A binder for this site on acylphosphatase from Percomorphaceae faces a mixed chemical problem: a strand offering backbone hydrogen bonds lies beside a helix and a loop, and charged side chains are interspersed with nonpolar ones. The binder here is a nanobody, numbered sequentially along its chain. All structures and binding effects are computed, so however plausible they look, none is a measurement.

Target sequence: MSADDSAGSNLVSVDFEVFGHVQGVCFRMYTEKEGLRLGLVGWVKNTYKGTVVGQVQGPANMVEEMKVWLSKEGSPTSRITRASFTNQRTIDKLELSGFKTRF

Starting nanobody: QVQLQESGGGLVQAGGSLRLSCAASGITGSIVNMAWYRQTPGKQRERIAIIYSSGETLYVDSVKGRFTISRDDAKNTMYLQMNSLIPEDTAVYYCNLLLRSGGTYENFWGRGTQVTVSS

Structure prediction before any mutation:
């Protein structure tokens, strides 16, 4: 079954903040693409302090893969120094739809 | 303080081999992965090989079959065996460590070691 067939599996929600050279490098667009590829929902936005923040939700194993991507890969020209993940929690159902850039 | 020290670089003729080492010290938390990058003047740093805590490895196409990443967990040391070297492999090679501490993932870098492949 696909990663999004999570009947009986934990769904999780986590907030993230990504530090480095992560604005002006299409980071948000690639975050949307990767989130959708992994079957996740969420949102992503630039902050005025130069970081990228957001939230991802989905099967726990796919959220763990997304954490590594947000910490290491990002967009082709980004340079990630660190990523912080907070407010991780189990959820009964997805609270968001799609994966969207916010402003 | 996490520190990464590369060694094993140098001058080698085309077709030759080198083995790079990266010794890690001061690790606090869990290793997520370790990787080798390289950079030529005027270009962006390129990740060429990565090894995950699971032992899984991935390589870029330009080094597949020629380079092998490995690690010795007892020594907190990662290696890059480089065979069949070509002049295009000339670069500064950097060790990289992704470390998890609680909810934070952080990248650490070595200072780099020069590899020069002469024709």
């Amino acid at each position: 079954m696909s990663a999004d067939d999570s009947a009986g599996s934990n769904l999780v929600s986590v907030d993230f903040e990504v530090f480095g050279h992560v604005q002006g490098v299409c980071f948000r667009m690639y975050t949307e693409k990767e989130g959708l590829r992994l079957g996740l929902v969420g949102w992503v936005k630039n902050t005025y302090k130069g970081t990228v923040v957001g939230q991802v939700q989905g099967p726990a194993n796919m959220v763990e893969e997304m954490k590594v991507w947000l910490s290491k890969e990002g967009s082709p020209t980004s340079r990630i120094t660190r990523a912080s993940f907070t407010n991780q929690r189990t959820i009964d159902k997805l609270e968001l739809s799609g994966f969207k850039t916010r402003f | 303080q996490v520190q990464l020290q590369e060694s094993g670089g140098g001058l080698v003729q085309a077709g030759g081999s080198l083995r790079l080492s990266c010794a890690a010290s001061g690790i606090t938390g869990s290793i997520v992965n370790m990787a080798w990058y390289r950079q030529t003047p005027g270009k962006q740093r390129e990740r060429i090989a990565i090894i995950y805590s699971s032992g899984e490895t991935l390589y870029v196409d330009s080094v597949k079959g020629r380079f092998t990443i490995s690690r010795d967990d007892a020594k907190n040391t990662m290696y890059l065996q480089m065979n069949s070297l070509i002049p295009e492999d000339t670069a500064v090679y950097y060790c990289n460590l992704l470390l998890r501490s609680g909810g934070t993932y952080e990248n650490f870098w070595g200072r780099g070691t020069q590899v020069t492949v002469s024709s």

At the start, the binder's CDR3 loop pairs with the strand, its Gly103, Tyr105 and Asn107 making backbone hydrogen bonds to target Phe85, Ala83 and Thr81. Binder Asn33 and Asn96 hydrogen-bond to target Lys72, and binder Arg47 forms a salt bridge with target Glu73. Each trial edits the baseline, the best design so far.

For p.Ile50Leu/p.Leu98Ala, the model expects binding to fall sharply. In the baseline, CDR2 Ile50 only grazes target Lys72, while CDR3 Leu98 rests against target Ser71 and Lys72. The variant cannot be placed reliably, so lost packing from the short alanine is only a possible cause.

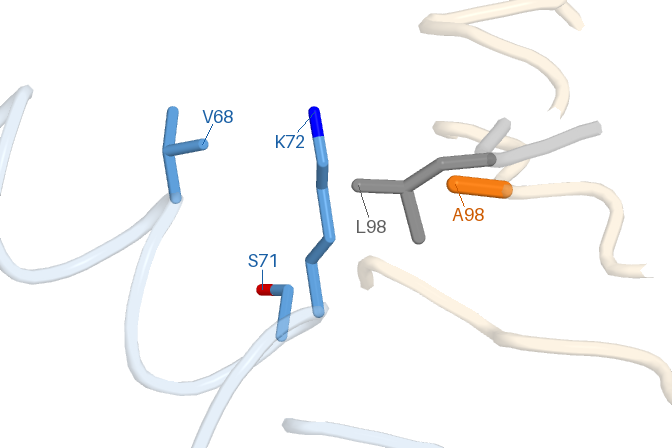
The p.Leu98Ala edit, with the old side chain gray, the new one orange, and target Val68, Ser71 and Lys72 blue. The close-ups each come from a single predicted structure, whose polar contacts are dashed; only those that persist from model to model count as bonds in the text.

With p.Thr104Ile/p.Glu106Asp, the predicted association improves. In CDR3, Ile104 trades threonine's hydrogen bond to target Ser84 for packing against Ser84 and Arg82. Binder Asp106 forms a salt bridge with that arginine, which glutamate merely lay against, suggesting that the shorter acid positions its charge better. Both edits enter the baseline.

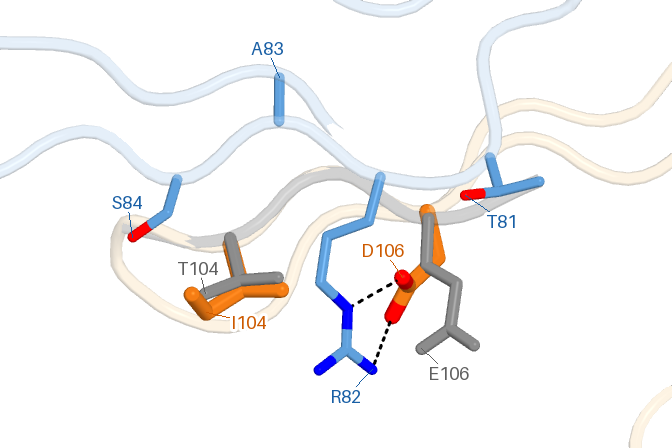
The p.Thr104Ile/p.Glu106Asp edits beside target Arg82 and Ser84.

Next is p.Tyr105Gln/p.Asn107Trp, modelled as a far looser binder than the baseline. Binder Tyr105 spans helix and strand, touching target Lys67, Ser71 and Phe85, while binder Asn107 bonds to the backbone of target Ile80 and Thr81. No dependable pose emerges; losing the ring, crowding by tryptophan, or both could be responsible.

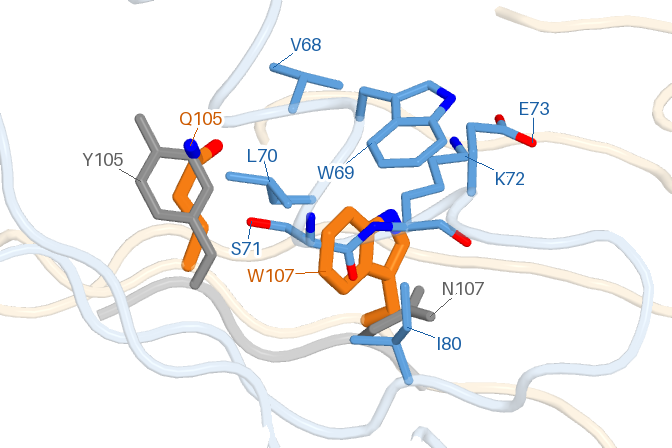
The p.Tyr105Gln/p.Asn107Trp variant laid onto the earlier pose, near target Ser71, Lys72 and Ile80.

Relative to the baseline, p.Asn33Val/p.Ile50Asp strengthens the computed association. CDR1 Val33 keeps asparagine's packing against target Lys72 but gives up its hydrogen bond, while binder Asp50 turns a marginal contact with that lysine into a salt bridge. The lysine also exchanges a hydrogen bond with binder Asn96 for one with framework Tyr37. Charge pairing plausibly helps, though the edits are not separated. Both are kept.

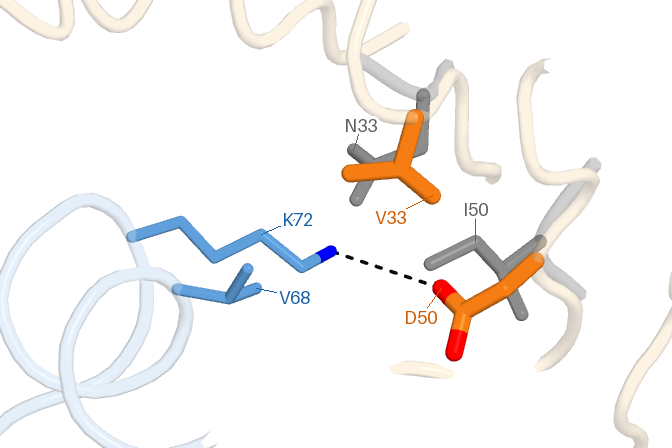
The p.Asn33Val/p.Ile50Asp edits with target Val68 and Lys72.

For p.Leu98Ala/p.Asp106Asn, binding is expected to drop steeply. The edits remove the leucine now lying on target Val68 and Ser71 and the charge that pairs with target Arg82. Either loss could matter, and the model finds no convincing arrangement for the complex.

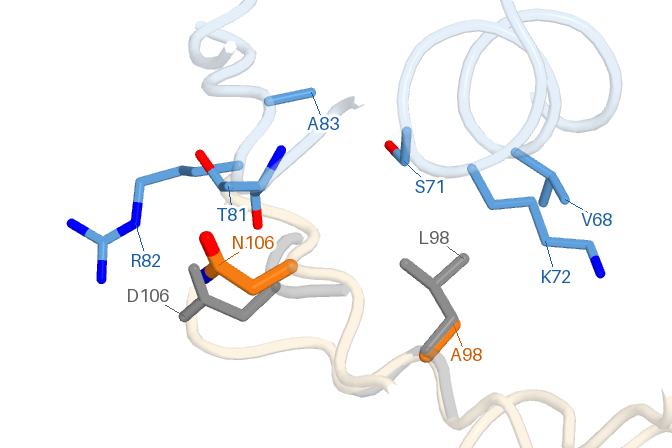
The p.Leu98Ala/p.Asp106Asn variant laid onto the earlier pose, with target Val68, Ser71 and Arg82.

With p.Val33Ile/p.Ile104Thr, the modelled association deteriorates. Binder Ile33 touches target Lys72 as valine does, but binder Thr104 retains only Arg82 of isoleucine's target partners, losing Ser84. Binder Leu98 also loses target Val68, so sparser packing may explain the decline.

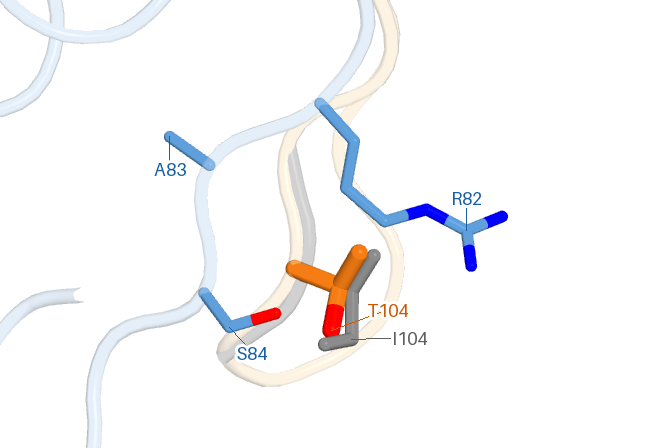
The p.Ile104Thr edit beside target Arg82, Ala83 and Ser84.

The trial of p.Gly103Asp/p.Asp106Glu yields a predicted looser binder. Binder Asp103 preserves the backbone bond to target Phe85 and adds packing there, but Glu106 touches target Arg82 without a salt bridge. Although glutamate carries the same charge as aspartate, its extra methylene appears to spoil the geometry.

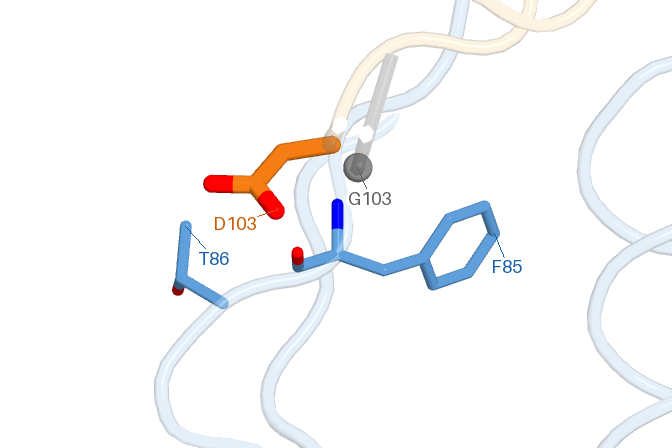
The p.Gly103Asp edit beside target Phe85 and Thr86.

Against the baseline, p.Tyr52Arg/p.Leu98Ile leaves the predicted association about the same. Where CDR2 Tyr52 hardly reaches target Val68, arginine packs against it and forms a salt bridge with target Glu65. Binder Ile98 keeps target Ser71 but exchanges Val68 for Lys72. The edits may offset each other, or the new bridge may scarcely repay the cost of shedding water. Neither is kept.

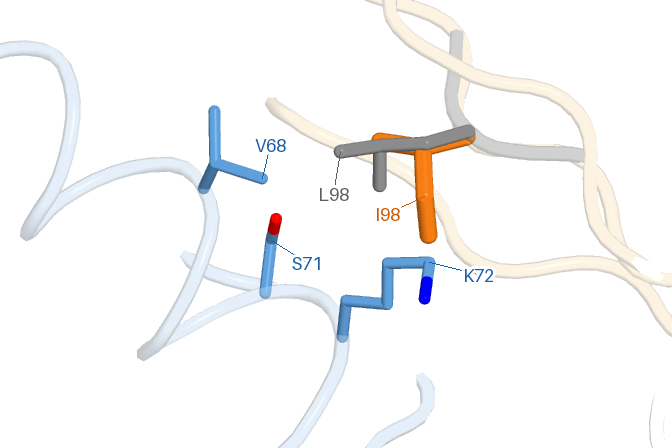
The p.Leu98Ile edit with target Val68, Ser71 and Lys72.

For p.Leu98Asn/p.Asp106Ser, the model expects weaker binding. Binder Asn98 replaces leucine's packing on the helix with a hydrogen bond to target Ser71, and binder Ser106 only brushes target Thr81 and Arg82. The new polar contact apparently cannot make up for both the nonpolar surface and the salt bridge.

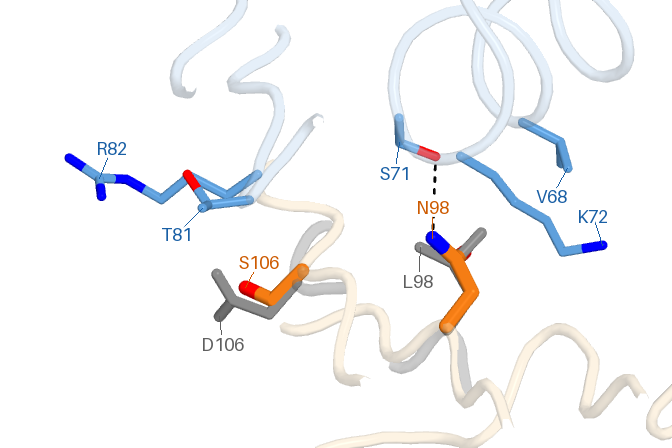
The p.Leu98Asn/p.Asp106Ser edits with target Val68, Ser71, Thr81 and Arg82.

With p.Asp50Ile/p.Asn107Ser, the computed association deteriorates greatly. Binder Ile50 lies against target Lys72 but cannot pair with its charge. Binder Ser107 loses asparagine's hydrogen bonds to the backbone of target Ser71, Ile80 and Thr81, and is left just skimming Thr81. Both positions thus surrender polar contacts with seemingly little in return.

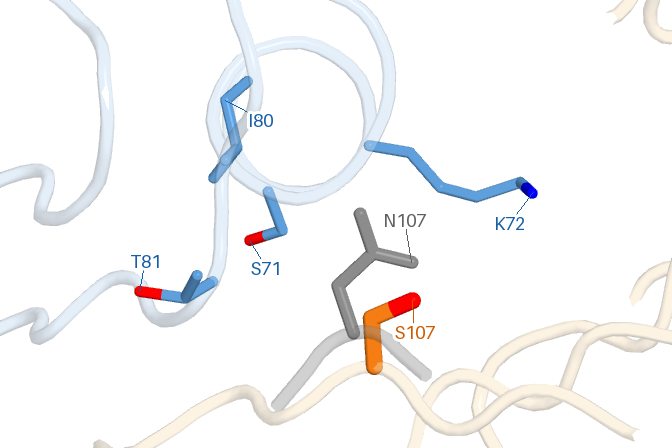
The p.Asn107Ser edit among target Ser71, Lys72, Ile80 and Thr81.

Next comes p.Gly103Ser/p.Asp106Glu, predicted to bind more loosely than the baseline. Binder Ser103 maintains the backbone bond to target Phe85, while Glu106 again forfeits the salt bridge to target Arg82. Seeing the same loss with a different companion edit strengthens the suspicion that side-chain length matters at 106.

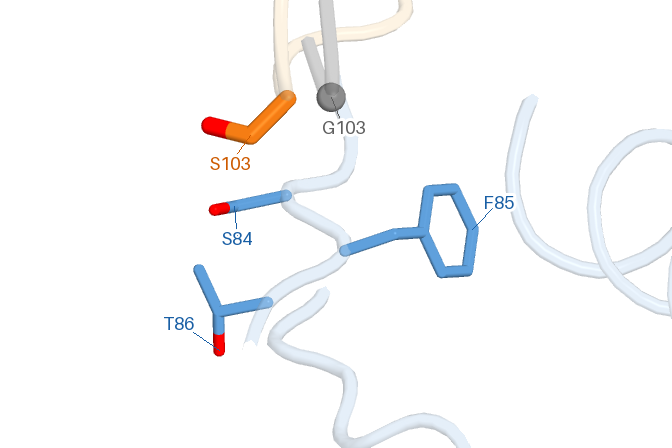
The p.Gly103Ser edit beside target Ser84, Phe85 and Thr86.

Relative to the baseline, p.Gly103Thr/p.Asn107Pro strengthens the modelled association. Binder Thr103 keeps the backbone bond and adds packing against target Phe85 and Thr86. Binder Pro107 loses asparagine's hydrogen bonds yet, unlike serine, stays packed against target Lys72 and Thr81. Both new residues restrict backbone motion, which may lower the cost of ordering CDR3. Both are carried forward.

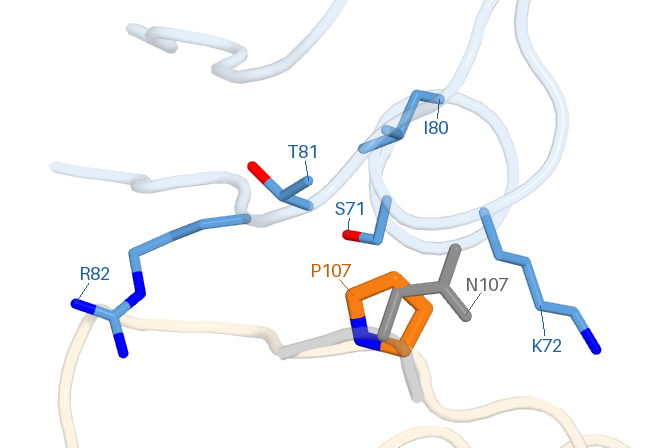
The p.Asn107Pro edit near target Lys72, Ile80 and Thr81.

For p.Leu98Phe/p.Ile104Arg, the model expects a large fall in binding. Baseline Leu98 fits against target Val68 and Ser71, and binder Ile104 against target Arg82 and Ser84. Phenylalanine may be too bulky for the helix, and the new arginine may repel the target's, but without a trustworthy pose these remain conjectures.

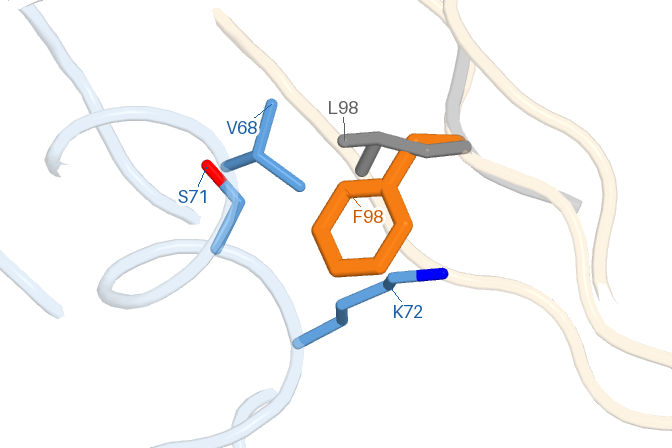
The p.Leu98Phe edit, with the variant laid onto the earlier pose, near target Val68, Ser71 and Lys72.

With p.Ala35Asp/p.Tyr105Phe, the predicted association worsens markedly. CDR1 Ala35 scarcely meets target Lys72, whereas aspartate forms a salt bridge with it, and binder Phe105 preserves tyrosine's contacts. The contacts do not explain this result; burying another acid near binder Asp50 might be costly.

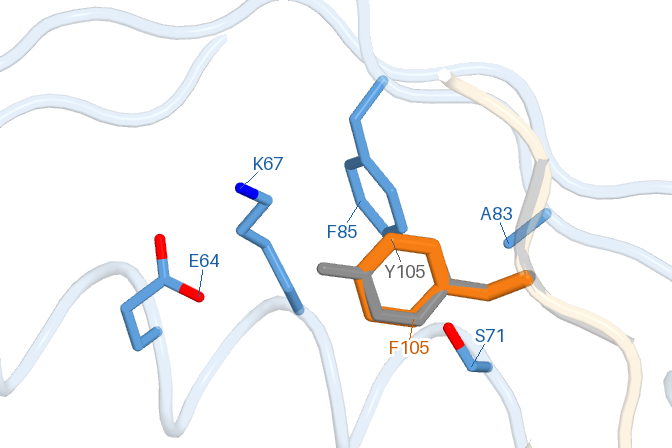
The p.Tyr105Phe edit with target Lys67, Ser71, Ala83 and Phe85.

The trial of p.Asn96Ile/p.Tyr105Phe gives a binder modelled as about as tight as the baseline. CDR3 Ile96 replaces a hydrogen bond to target Lys72 with packing, and Phe105 again keeps tyrosine's contacts. In the framework, Arg47 loses its salt bridge to target Glu73, while Arg45 gains bonds to the target backbone. Phenylalanine thus looks tolerable, pointing to Asp35 as the likelier problem in the previous trial. The baseline stays.

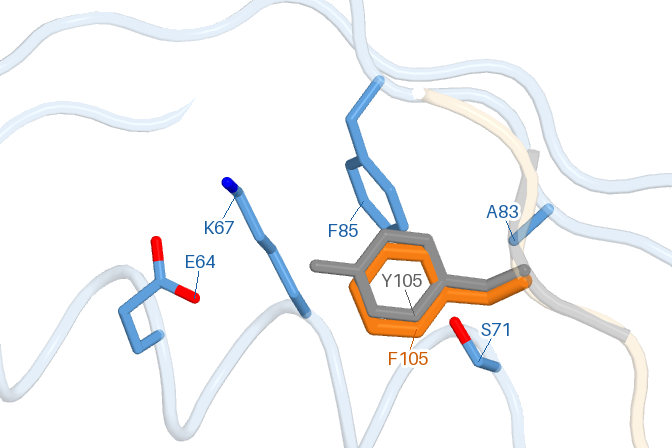
The p.Tyr105Phe edit near target Glu64, Lys67, Ser71 and Phe85.

Compared with the baseline, p.Ala35Val/p.Thr103Asn weakens the computed association. Binder Val35 packs against target Lys72 more than alanine does, but the lysine loses its contacts with binder Asn96 and Pro107. Binder Asn103 holds target Phe85 while losing Thr86. Crowding around the lysine or poorer strand packing could account for the decline.

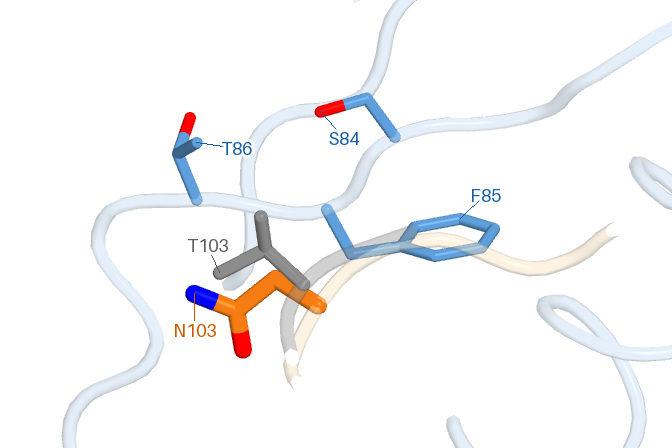
The p.Thr103Asn edit beside target Phe85 and Thr86.

The best design overall carries p.Asn33Val/p.Ile50Asp/p.Gly103Thr/p.Thr104Ile/p.Glu106Asp/p.Asn107Pro. It is predicted to bind far better than the start, with a confidently modelled interface.

Final nanobody: QVQLQESGGGLVQAGGSLRLSCAASGITGSIVVMAWYRQTPGKQRERIADIYSSGETLYVDSVKGRFTISRDDAKNTMYLQMNSLIPEDTAVYYCNLLLRSGTIYDPFWGRGTQVTVSS

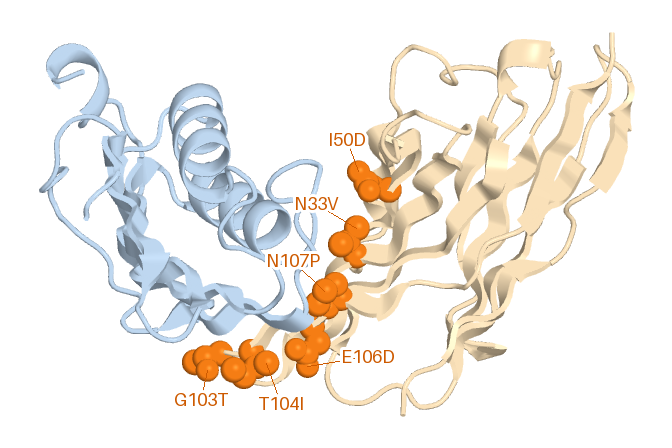
The whole final complex, with the target pale blue, the binder pale orange and side chains that differ from the start as orange spheres.

The predictions favor a CDR3 that pairs its backbone with the target strand at binder positions 103 and 105. Around that pairing, they favor a medium aliphatic side chain at 98 against the helix, an aromatic ring at 105, and isoleucine at 104 with a short acid at 106, both meeting target Arg82. Threonine at 103 and proline at 107 are favored as a pair, as are valine at 33 and aspartate at 50 near target Lys72, while framework Tyr37 and Arg47 hold target Glu73.

Because the edits come in pairs, the cautions are inferences too. The predictions argue against tiny, polar or bulky residues at binder position 98, a positive charge at 104, losing the ring at 105, lengthening or neutralizing Asp106, serine or tryptophan at 107, and enlarging Ala35, even when that adds a salt bridge.